Side-chain swaps in an antibody Fv against a Synechocystis putative carboxymethylenebutenolidase

Target sequence: MTVDIKTTLVTIPNQNLQIAGYLAEPVAVGQYPVVIVIQEIFGVNSHIRDVTERVAKEGYVAIAPAIYQRQAPGFEEGYTPEGIEAGRKLKDQTSSAEILSDLEATIAYAQTLPNVKPEEVGLIGFCFGGWIVYLGASLPTVKATASFYGAGIPHWAPGTAEPPITYTDKIQGTLYAFFGLEDTSIPMADTEQIEQALTKYQVNHKIFRYPGADHGFFCDQRASYNAEAAADAWQKVKQLFQTELK

Starting Fv: VH: QVQLVQSGAEVKKPGSSVKVSCKASGGTFSSYAISWVRQAPGQGLEWMGGIIPIFGTANYAQKFQGRVTITADKSTSTAYMELSSLRSEDTAVYYCARDKYDFWSGYSGMDVWGQGTTVTVSS VL: QSVLTQPPSASGTPGQRVTISCSGSSSNIGSDTVNWYQQLPGTAPKLLIYDNNQRPSGVPDRFSGSKSGTSASLAISGLQSEDEADYYCAAWDDSLSGPVFGGGIKLTVL

Predicted structure:
Amino acid sequence: MTVDIKTTLVTIPNQNLQIAGYLAEPVAVGQYPVVIVIQEIFGVNSHIRDVTERVAKEGYVAIAPAIYQRQAPGFEEGYTPEGIEAGRKLKDQTSSAEILSDLEATIAYAQTLPNVKPEEVGLIGFCFGGWIVYLGASLPTVKATASFYGAGIPHWAPGTAEPPITYTDKIQGTLYAFFGLEDTSIPMADTEQIEQALTKYQVNHKIFRYPGADHGFFCDQRASYNAEAAADAWQKVKQLFQTELK
Amino acid sequence: QVQLVQSGAEVKKPGSSVKVSCKASGGTFSSYAISWVRQAPGQGLEWMGGIIPIFGTANYAQKFQGRVTITADKSTSTAYMELSSLRSEDTAVYYCARDKYDFWSGYSGMDVWGQGTTVTVSS
Amino acid sequence: QSVLTQPPSASGTPGQRVTISCSGSSSNIGSDTVNWYQQLPGTAPKLLIYDNNQRPSGVPDRFSGSKSGTSASLAISGLQSEDEADYYCAAWDDSLSGPVFGGGIKLTVL
Repeated sequence: MTVDIKTTLVTIPNQNLQIAGYLAEPVAVGQYPVVIVIQEIFGVNSHIRDVTERVAKEGYVAIAPAIYQRQAPGFEEGYTPEGIEAGRKLKDQTSSAEILSDLEATIAYAQTLPNVKPEEVGLIGFCFGGWIVYLGASLPTVKATASFYGAGIPHWAPGTAEPPITYTDKIQGTLYAFFGLEDTSIPMADTEQIEQALTKYQVNHKIFRYPGADHGFFCDQRASYNAEAAADAWQKVKQLFQTELK
Repeated sequence: QVQLVQSGAEVKKPGSSVKVSCKASGGTFSSYAISWVRQAPGQGLEWMGGIIPIFGTANYAQKFQGRVTITADKSTSTAYMELSSLRSEDTAVYYCARDKYDFWSGYSGMDVWGQGTTVTVSS
Repeated sequence: QSVLTQPPSASGTPGQRVTISCSGSSSNIGSDTVNWYQQLPGTAPKLLIYDNNQRPSGVPDRFSGSKSGTSASLAISGLQSEDEADYYCAAWDDSLSGPVFGGGIKLTVL
């Protein structure tokens, strides 16, 4: 069951930075929880805009901030070798502190909207966005996090920052992580380290591992799309947000 | 251990086309690209183009744009390169290579090469 | 003309050290990592060095790579007769949106 939505290009202030955002929201009068949708390495492209709209159609105010606003305003790429190289370089130029600050600014911006329930914040993100939302789950306002095929969570961060797994003790909300078993960018051992950390710090969580699914299995705009895994994962995301975002 | 096995040598006339296959075995046909590199007799290596099978998209060196088509069949773990409007200067050994192109860790070059396919273009 | 420039040949004697150069630009070596390939006569190329200075499993530590600015070098210490081969540098080029190779350098071991 879906609702009618409207979409808007917005500007999210963060001190001196003006972050471009893609906003999707129900048309019907009401108060809705907010879900922040986080890009892959390719910017807020057609896939991320589509996911933002899908989340909004489930009865949420959904907003996708441009993670690369400092490095490359307006950056958007498709699924090509050129897009990979450009997006990867931008990912390596990011800062964990700036990402967290931009997530906080996005939450604060969403809370100025008249149709947003205060303190009801969810995150969903893919690949690099899966990495980001794991890190962002450490923010105390985040109640629900869906991390899709987040590479490098146990062992990578830009610059000299600590990897997101070291923030696990600060996660207060519920976290669902989704992985494809054929994903060579994310070894099984990484997913086991993540599960062990979440268990150790008593985070309410679930790990979903999909046989036959590869990196990017949720994206229906590329060859790695796995319809069965994507449909199951989407049901789990809907359940997570329905349970945790009131 | 990934291996790339290419189709056999071909002799072609000018104006015709050639389609070379590259079958991967012993590993995943996953996040890596498959690149095609040719080497004319006594010459260096020349990148022609590549495809990322999980995206299903290809890119091409400008020199070959319009004459080369690169495709992949994920179900058979096979990539193909077709070069059309052949000329004698297209006589070369054609290699496929796994182009290690990690979304996360970056470009690490062509770590596995096929054995090469000799294409001879003569009248 | 190769996008990356290498001298056409080099030589050394067994046991010596040889350095092989590669020159590029800000759109390739200056902004991206360098790989090196060895091609023995009659064989396919083999990845010798990746990510400027990393060796794949099975490549001896007498092979080393380095990069400075828009130039790269491959060094071979303790030169052996089996090192006689063609050597190619390569890098991603941002302006051409793909890998580019040097023209290759034939190393002769005397």

The site on this putative carboxymethylenebutenolidase had three main parts: a helix carrying P81, E82, I84, E85, K89 and K91; a largely hydrophobic patch including I41, F42, C127, F128 and W156; and polar loops at D183 to S185, D214 to H215 and R222 to S224. Antibody residues are marked heavy or light, and unmarked residues are the target's. Numbering is sequential along each chain.

At the start, heavy F55 lay against F42, Y79, T80, I84 and R222, while heavy F103 met I84 and H215. Heavy W104 sat among K91, F128, A151 and W156, and light D32 and D94 formed salt bridges with K89. All structures and outcomes here were computed, and none was checked by experiment.

1. Heavy G27->Y / heavy A33->Y / light P99->V was predicted to bind on par with the starting design. Heavy Y33 reached P81, which the alanine had not, while the other two positions made no lasting contact. Heavy I52 and light W92 both lost P81, so the new ring may simply have replaced existing packing. The swaps were not kept.

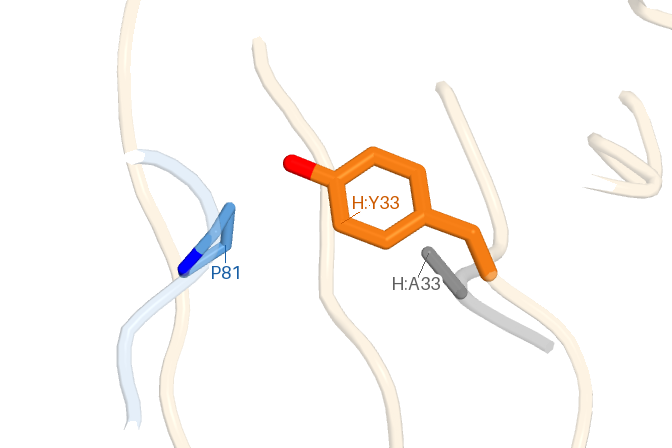
Heavy A33->Y beside P81, with the old side chain gray, the new one orange and the target blue. Dashes in these pictures mark polar contacts in a single prediction; some don't hold up in repeat predictions, and the text doesn't count them.

2. The heavy Y101->W mutant's affinity was estimated to be close to that of the starting design. The tyrosine had rested on P81, I84 and E85 and hydrogen-bonded to the backbone of P81 and E85. Tryptophan kept only the P81 packing, while heavy F55 gained a backbone hydrogen bond with A223. The tyrosine's contacts may have been worth less than they looked. The starting design stayed.

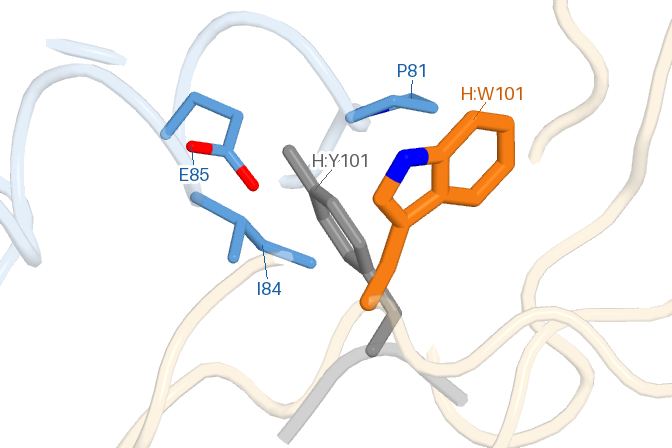
Heavy Y101->W with target P81, I84 and E85.

3. With heavy Y107->W / light D51->Y, affinity was expected to hold steady. Heavy Y107 had only grazed E85 and R88, light D51 had no stable contact, and neither new ring settled on the target. The pose shifted, bringing heavy Y32 onto T184 but breaking the hydrogen bond from heavy S30 to D214. Neither swap was carried forward.

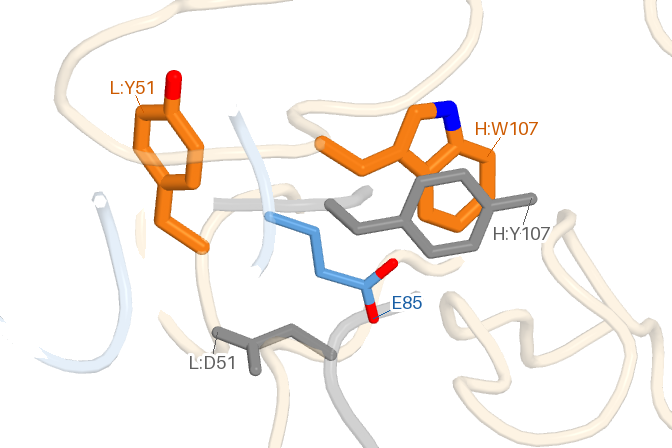
Heavy Y107->W / light D51->Y with target E85.

4. For heavy A33->Y / heavy F103->I, the predicted outcome was a large gain of affinity over the start. Heavy Y33 again covered P81, this time without heavy I52 or light W92 losing it. The smaller, branched heavy I103 kept I84 and gave up H215, while heavy W104 picked up C127 and heavy I54 picked up D214. Better hydrophobic packing is a plausible reason, though neither swap was tested alone. This became the best design so far.

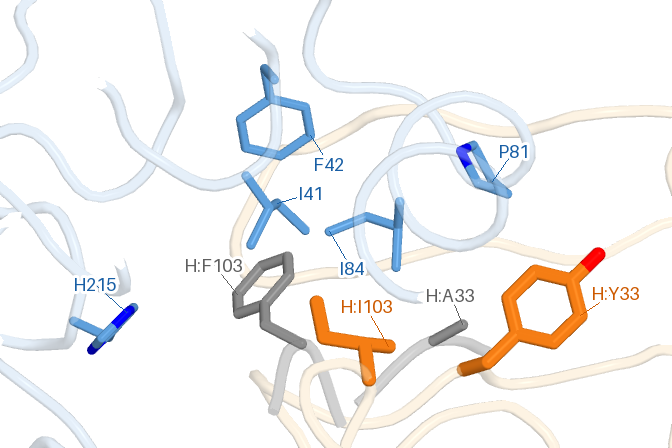
Heavy A33->Y / heavy F103->I with target I41, F42, P81, I84 and H215.

5. Heavy Y101->L / heavy I103->F / light P99->V was modelled as binding about as well as the best design so far. Heavy Y101 had already lost its hold on the target in mutant 4, and leucine found none, nor did either residue at light 99. Phenylalanine at heavy 103 added C127 and H215 to the I84 contact, with no net benefit for the trio. Mutant 4 remained the base.

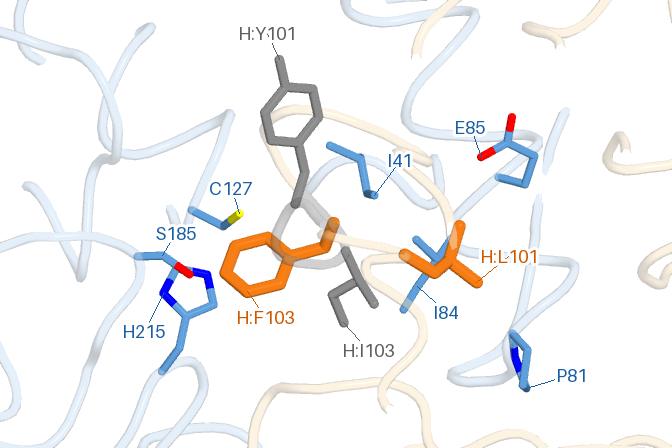
Heavy Y101->L / heavy I103->F with target I41, P81, I84, E85, C127, S185 and H215.

6. The affinity of the heavy S35->N / heavy I103->M / light P99->V mutant was estimated to be lower than that of mutant 4. Methionine touched I84 as isoleucine had, and the other two positions stayed off the target. In CDR-H2, heavy I52 lost P81 and heavy I54 lost its packing on D214 and S224, although heavy T57 and N59 gained hydrogen bonds. That looser packing, or methionine's flexibility, may have been the cost. The swaps were dropped.

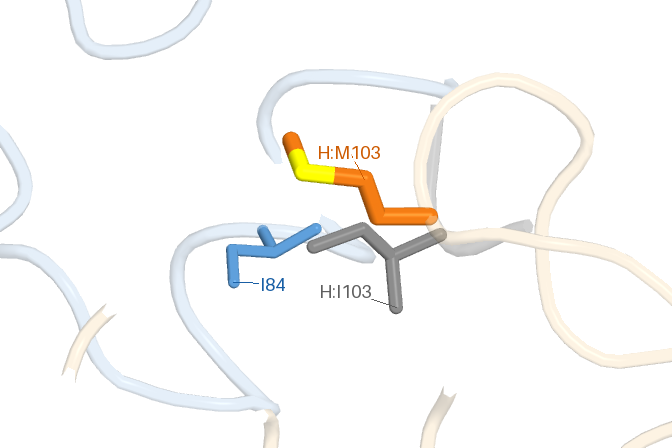
Heavy I103->M with target I84.

7. With heavy Y101->T / heavy I103->F / light P99->V, affinity was predicted to fall below that of mutant 4. Heavy F103 spread beyond I84 to I41, F42, C127 and H215, but heavy I54 lost D214 and heavy D102 lost a hydrogen bond to S185. The only difference from mutant 5 was threonine instead of leucine at heavy 101. Neither held a target contact, so the effect was presumably indirect, perhaps through loop shape. Nothing was kept.

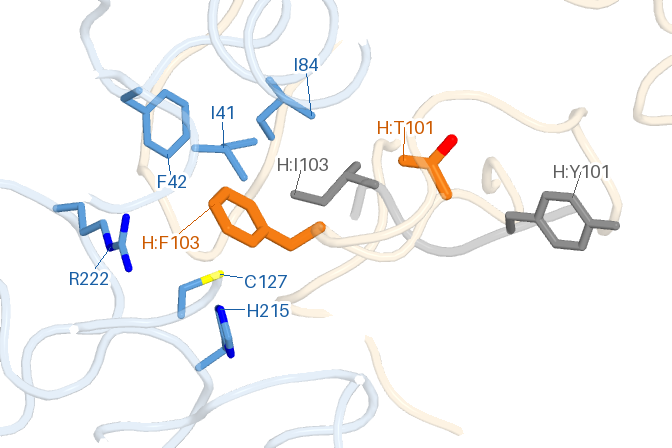
Heavy Y101->T / heavy I103->F with target I41, F42, I84, C127, H215 and R222.

8. For heavy S35->N / heavy Y101->S / heavy I103->F / light P99->V, the prediction was a gain of affinity over mutant 4. Heavy F103 added C127 and H215, just as in mutant 5, and the other three positions had no stable contact before or after. The heavy I54 backbone gained a hydrogen bond to S224, while heavy T57 and K74 lost theirs to Y79 and A223. These contacts do not readily explain the gain. All four swaps went into the best design so far.

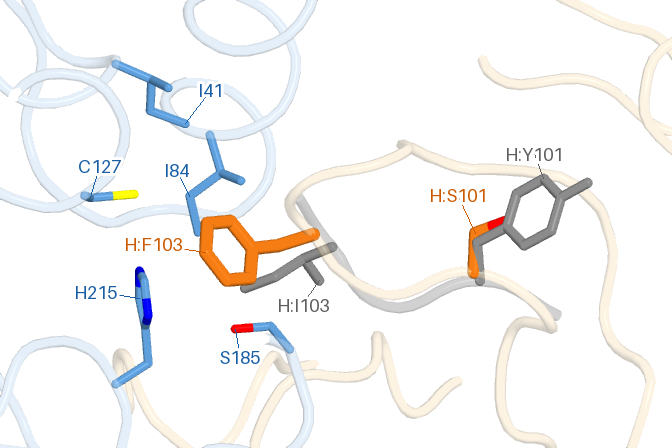
Heavy Y101->S / heavy I103->F with target I41, I84, C127, S185 and H215.

9. Heavy N35->S / heavy S101->W was predicted to make a far poorer binder than mutant 8. Heavy 35 stayed clear of the target. Unlike the serine it replaced, heavy W101 pressed against P81 and E85 and hydrogen-bonded to E85. However, heavy I54 lost D214, H215 and a hydrogen bond to S224, suggesting that the bulky ring won its place at the expense of CDR-H2. The pair was discarded.

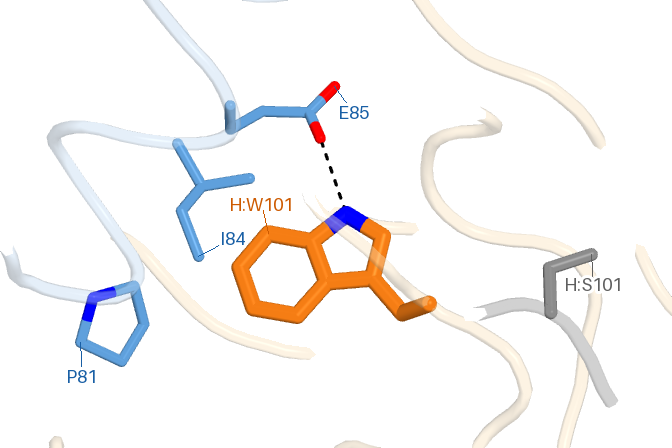
Heavy S101->W with target P81, I84 and E85, the old binder laid onto the new pose.

10. The heavy N35->S / heavy S101->H mutant's estimated affinity was close to that of mutant 8, which stayed the best design so far. Neither position engaged the target before or after. Since mutant 9 shared the swap at heavy 35, its large loss points to the tryptophan. That residue had been tolerated in mutant 2, so its cost apparently depended on the surrounding sequence.

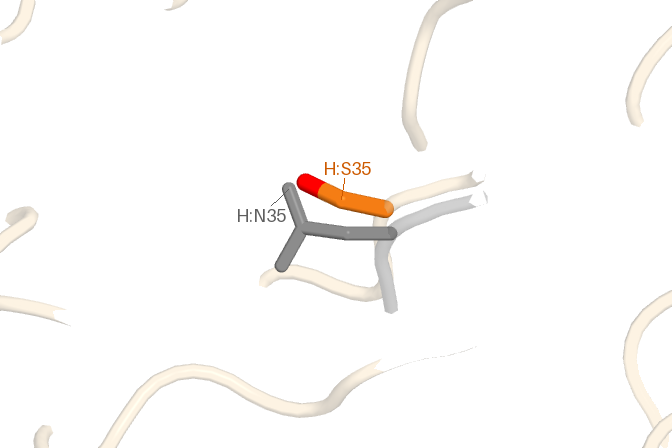
Heavy N35->S, with no target residue near enough to draw.

11. With heavy S101->T / heavy F103->Y / light V99->Y, affinity was expected to rise slightly over mutant 8. Heavy Y103 kept I84 and H215, traded C127 for I41, and hydrogen-bonded to H215. Tyrosine plausibly suits a spot where hydrophobic side chains adjoin a histidine. The other two positions remained out of contact, but heavy D102 gained a hydrogen bond to S185, so the credit cannot be assigned to one swap. All three were carried forward.

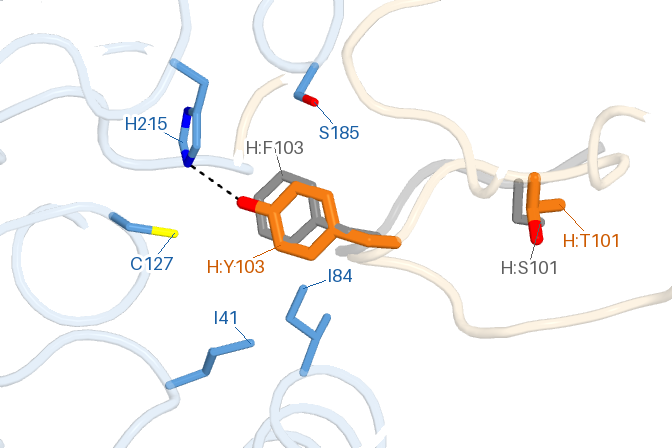
Heavy S101->T / heavy F103->Y with target I41, I84, C127, S185 and H215.

12. For heavy S31->Q, the computed outcome was a gain of affinity over mutant 11. Serine had hydrogen-bonded to T184, whereas glutamine bonded to D183, S185 and D214. Its longer reach and an amide that both donates and accepts hydrogen bonds probably let it bridge the two polar loops. Heavy D102 lost S185, but heavy I54 gained a backbone bond with A223 and heavy Y107 settled on P81. This became the best design so far.

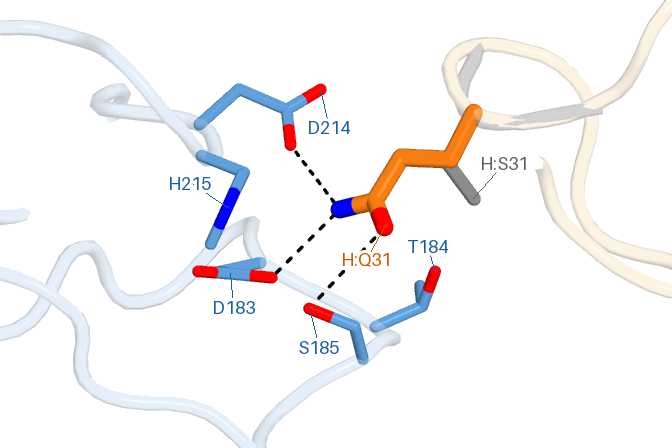
Heavy S31->Q with target D183, T184, S185, D214 and H215.

13. Heavy Y33->F was modelled as a poorer binder than mutant 12. Both rings lay on P81, while the hydrogen bond from heavy N59 moved from the side chain of E82 to its backbone. Only a hydroxyl was removed, and it had no steady bond to the target, so it may have helped organize its neighbours. The tyrosine stayed.

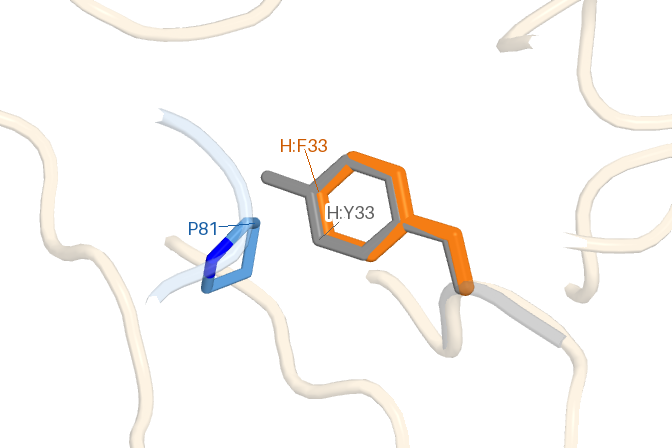
Heavy Y33->F with target P81.

14. The affinity of the heavy I54->D / heavy Y107->F mutant was estimated to be lower than that of mutant 12. Heavy D54 formed a salt bridge with R222 and hydrogen bonds to A223 and S224, but gave up isoleucine's packing on D214. Heavy F107 still lay along the helix, without tyrosine's hydrogen bond to the P81 backbone. Heavy S30 lost its bond to D214, and heavy Q31 its bonds to D183 and S185. A carboxylate near acidic D214 may have unsettled that network, though either swap could be responsible. Neither was kept.

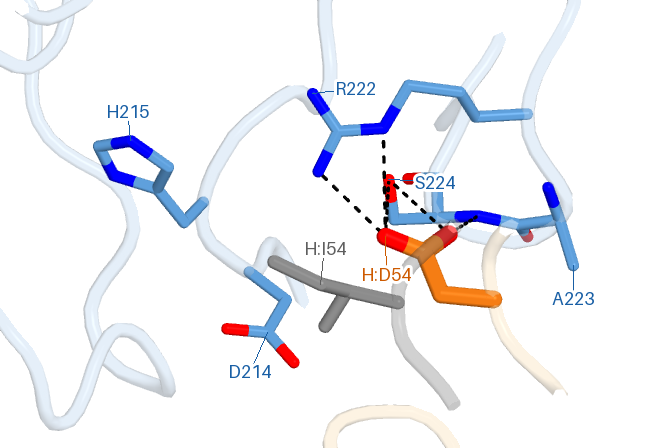
Heavy I54->D with target D214, H215, R222, A223 and S224.

The best design overall was mutant 12, predicted to bind far better than the start and with a confidently modelled interface. It carried heavy S31->Q / heavy A33->Y / heavy S35->N / heavy Y101->T / heavy F103->Y / light P99->Y.

Final Fv: VH: QVQLVQSGAEVKKPGSSVKVSCKASGGTFSQYYINWVRQAPGQGLEWMGGIIPIFGTANYAQKFQGRVTITADKSTSTAYMELSSLRSEDTAVYYCARDKTDYWSGYSGMDVWGQGTTVTVSS VL: QSVLTQPPSASGTPGQRVTISCSGSSSNIGSDTVNWYQQLPGTAPKLLIYDNNQRPSGVPDRFSGSKSGTSASLAISGLQSEDEADYYCAAWDDSLSGYVFGGGIKLTVL

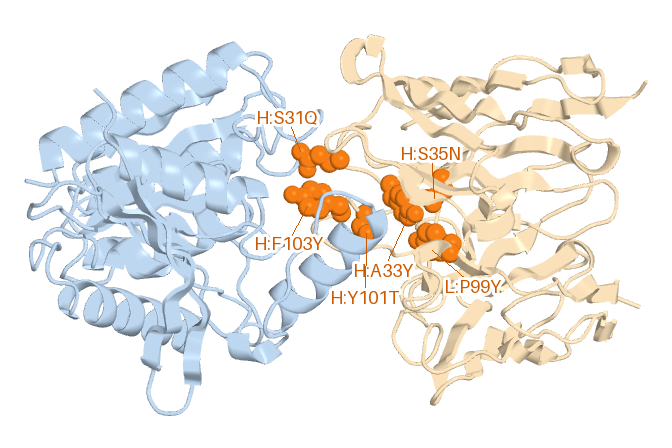
The whole final complex, with the target pale blue, the binder pale orange and side chains that differ from the start as orange spheres.

Against this target, the predictions favored a hydrophobic centre with polar edges. That meant tyrosine over phenylalanine at heavy 33 against P81, and glutamine at heavy 31 to link D183, S185 and D214. Heavy 103 always rested on I84, with isoleucine, phenylalanine and tyrosine each appearing in an improved design, and tyrosine also bonding to H215. Aromatic heavy F55 and W104 carried broad packing, and acidic light D32 and D94 paired with K89, although none of these was varied.

The predictions argued against tryptophan at heavy 101 in the later background and, less cleanly, against methionine at heavy 103 and the pairing of heavy D54 with heavy F107. Heavy 101 followed no simple size rule. Most mutants with lower predicted affinity had lost the packing of heavy I54 on D214, so new contacts looked most useful when they left CDR-H2 seated.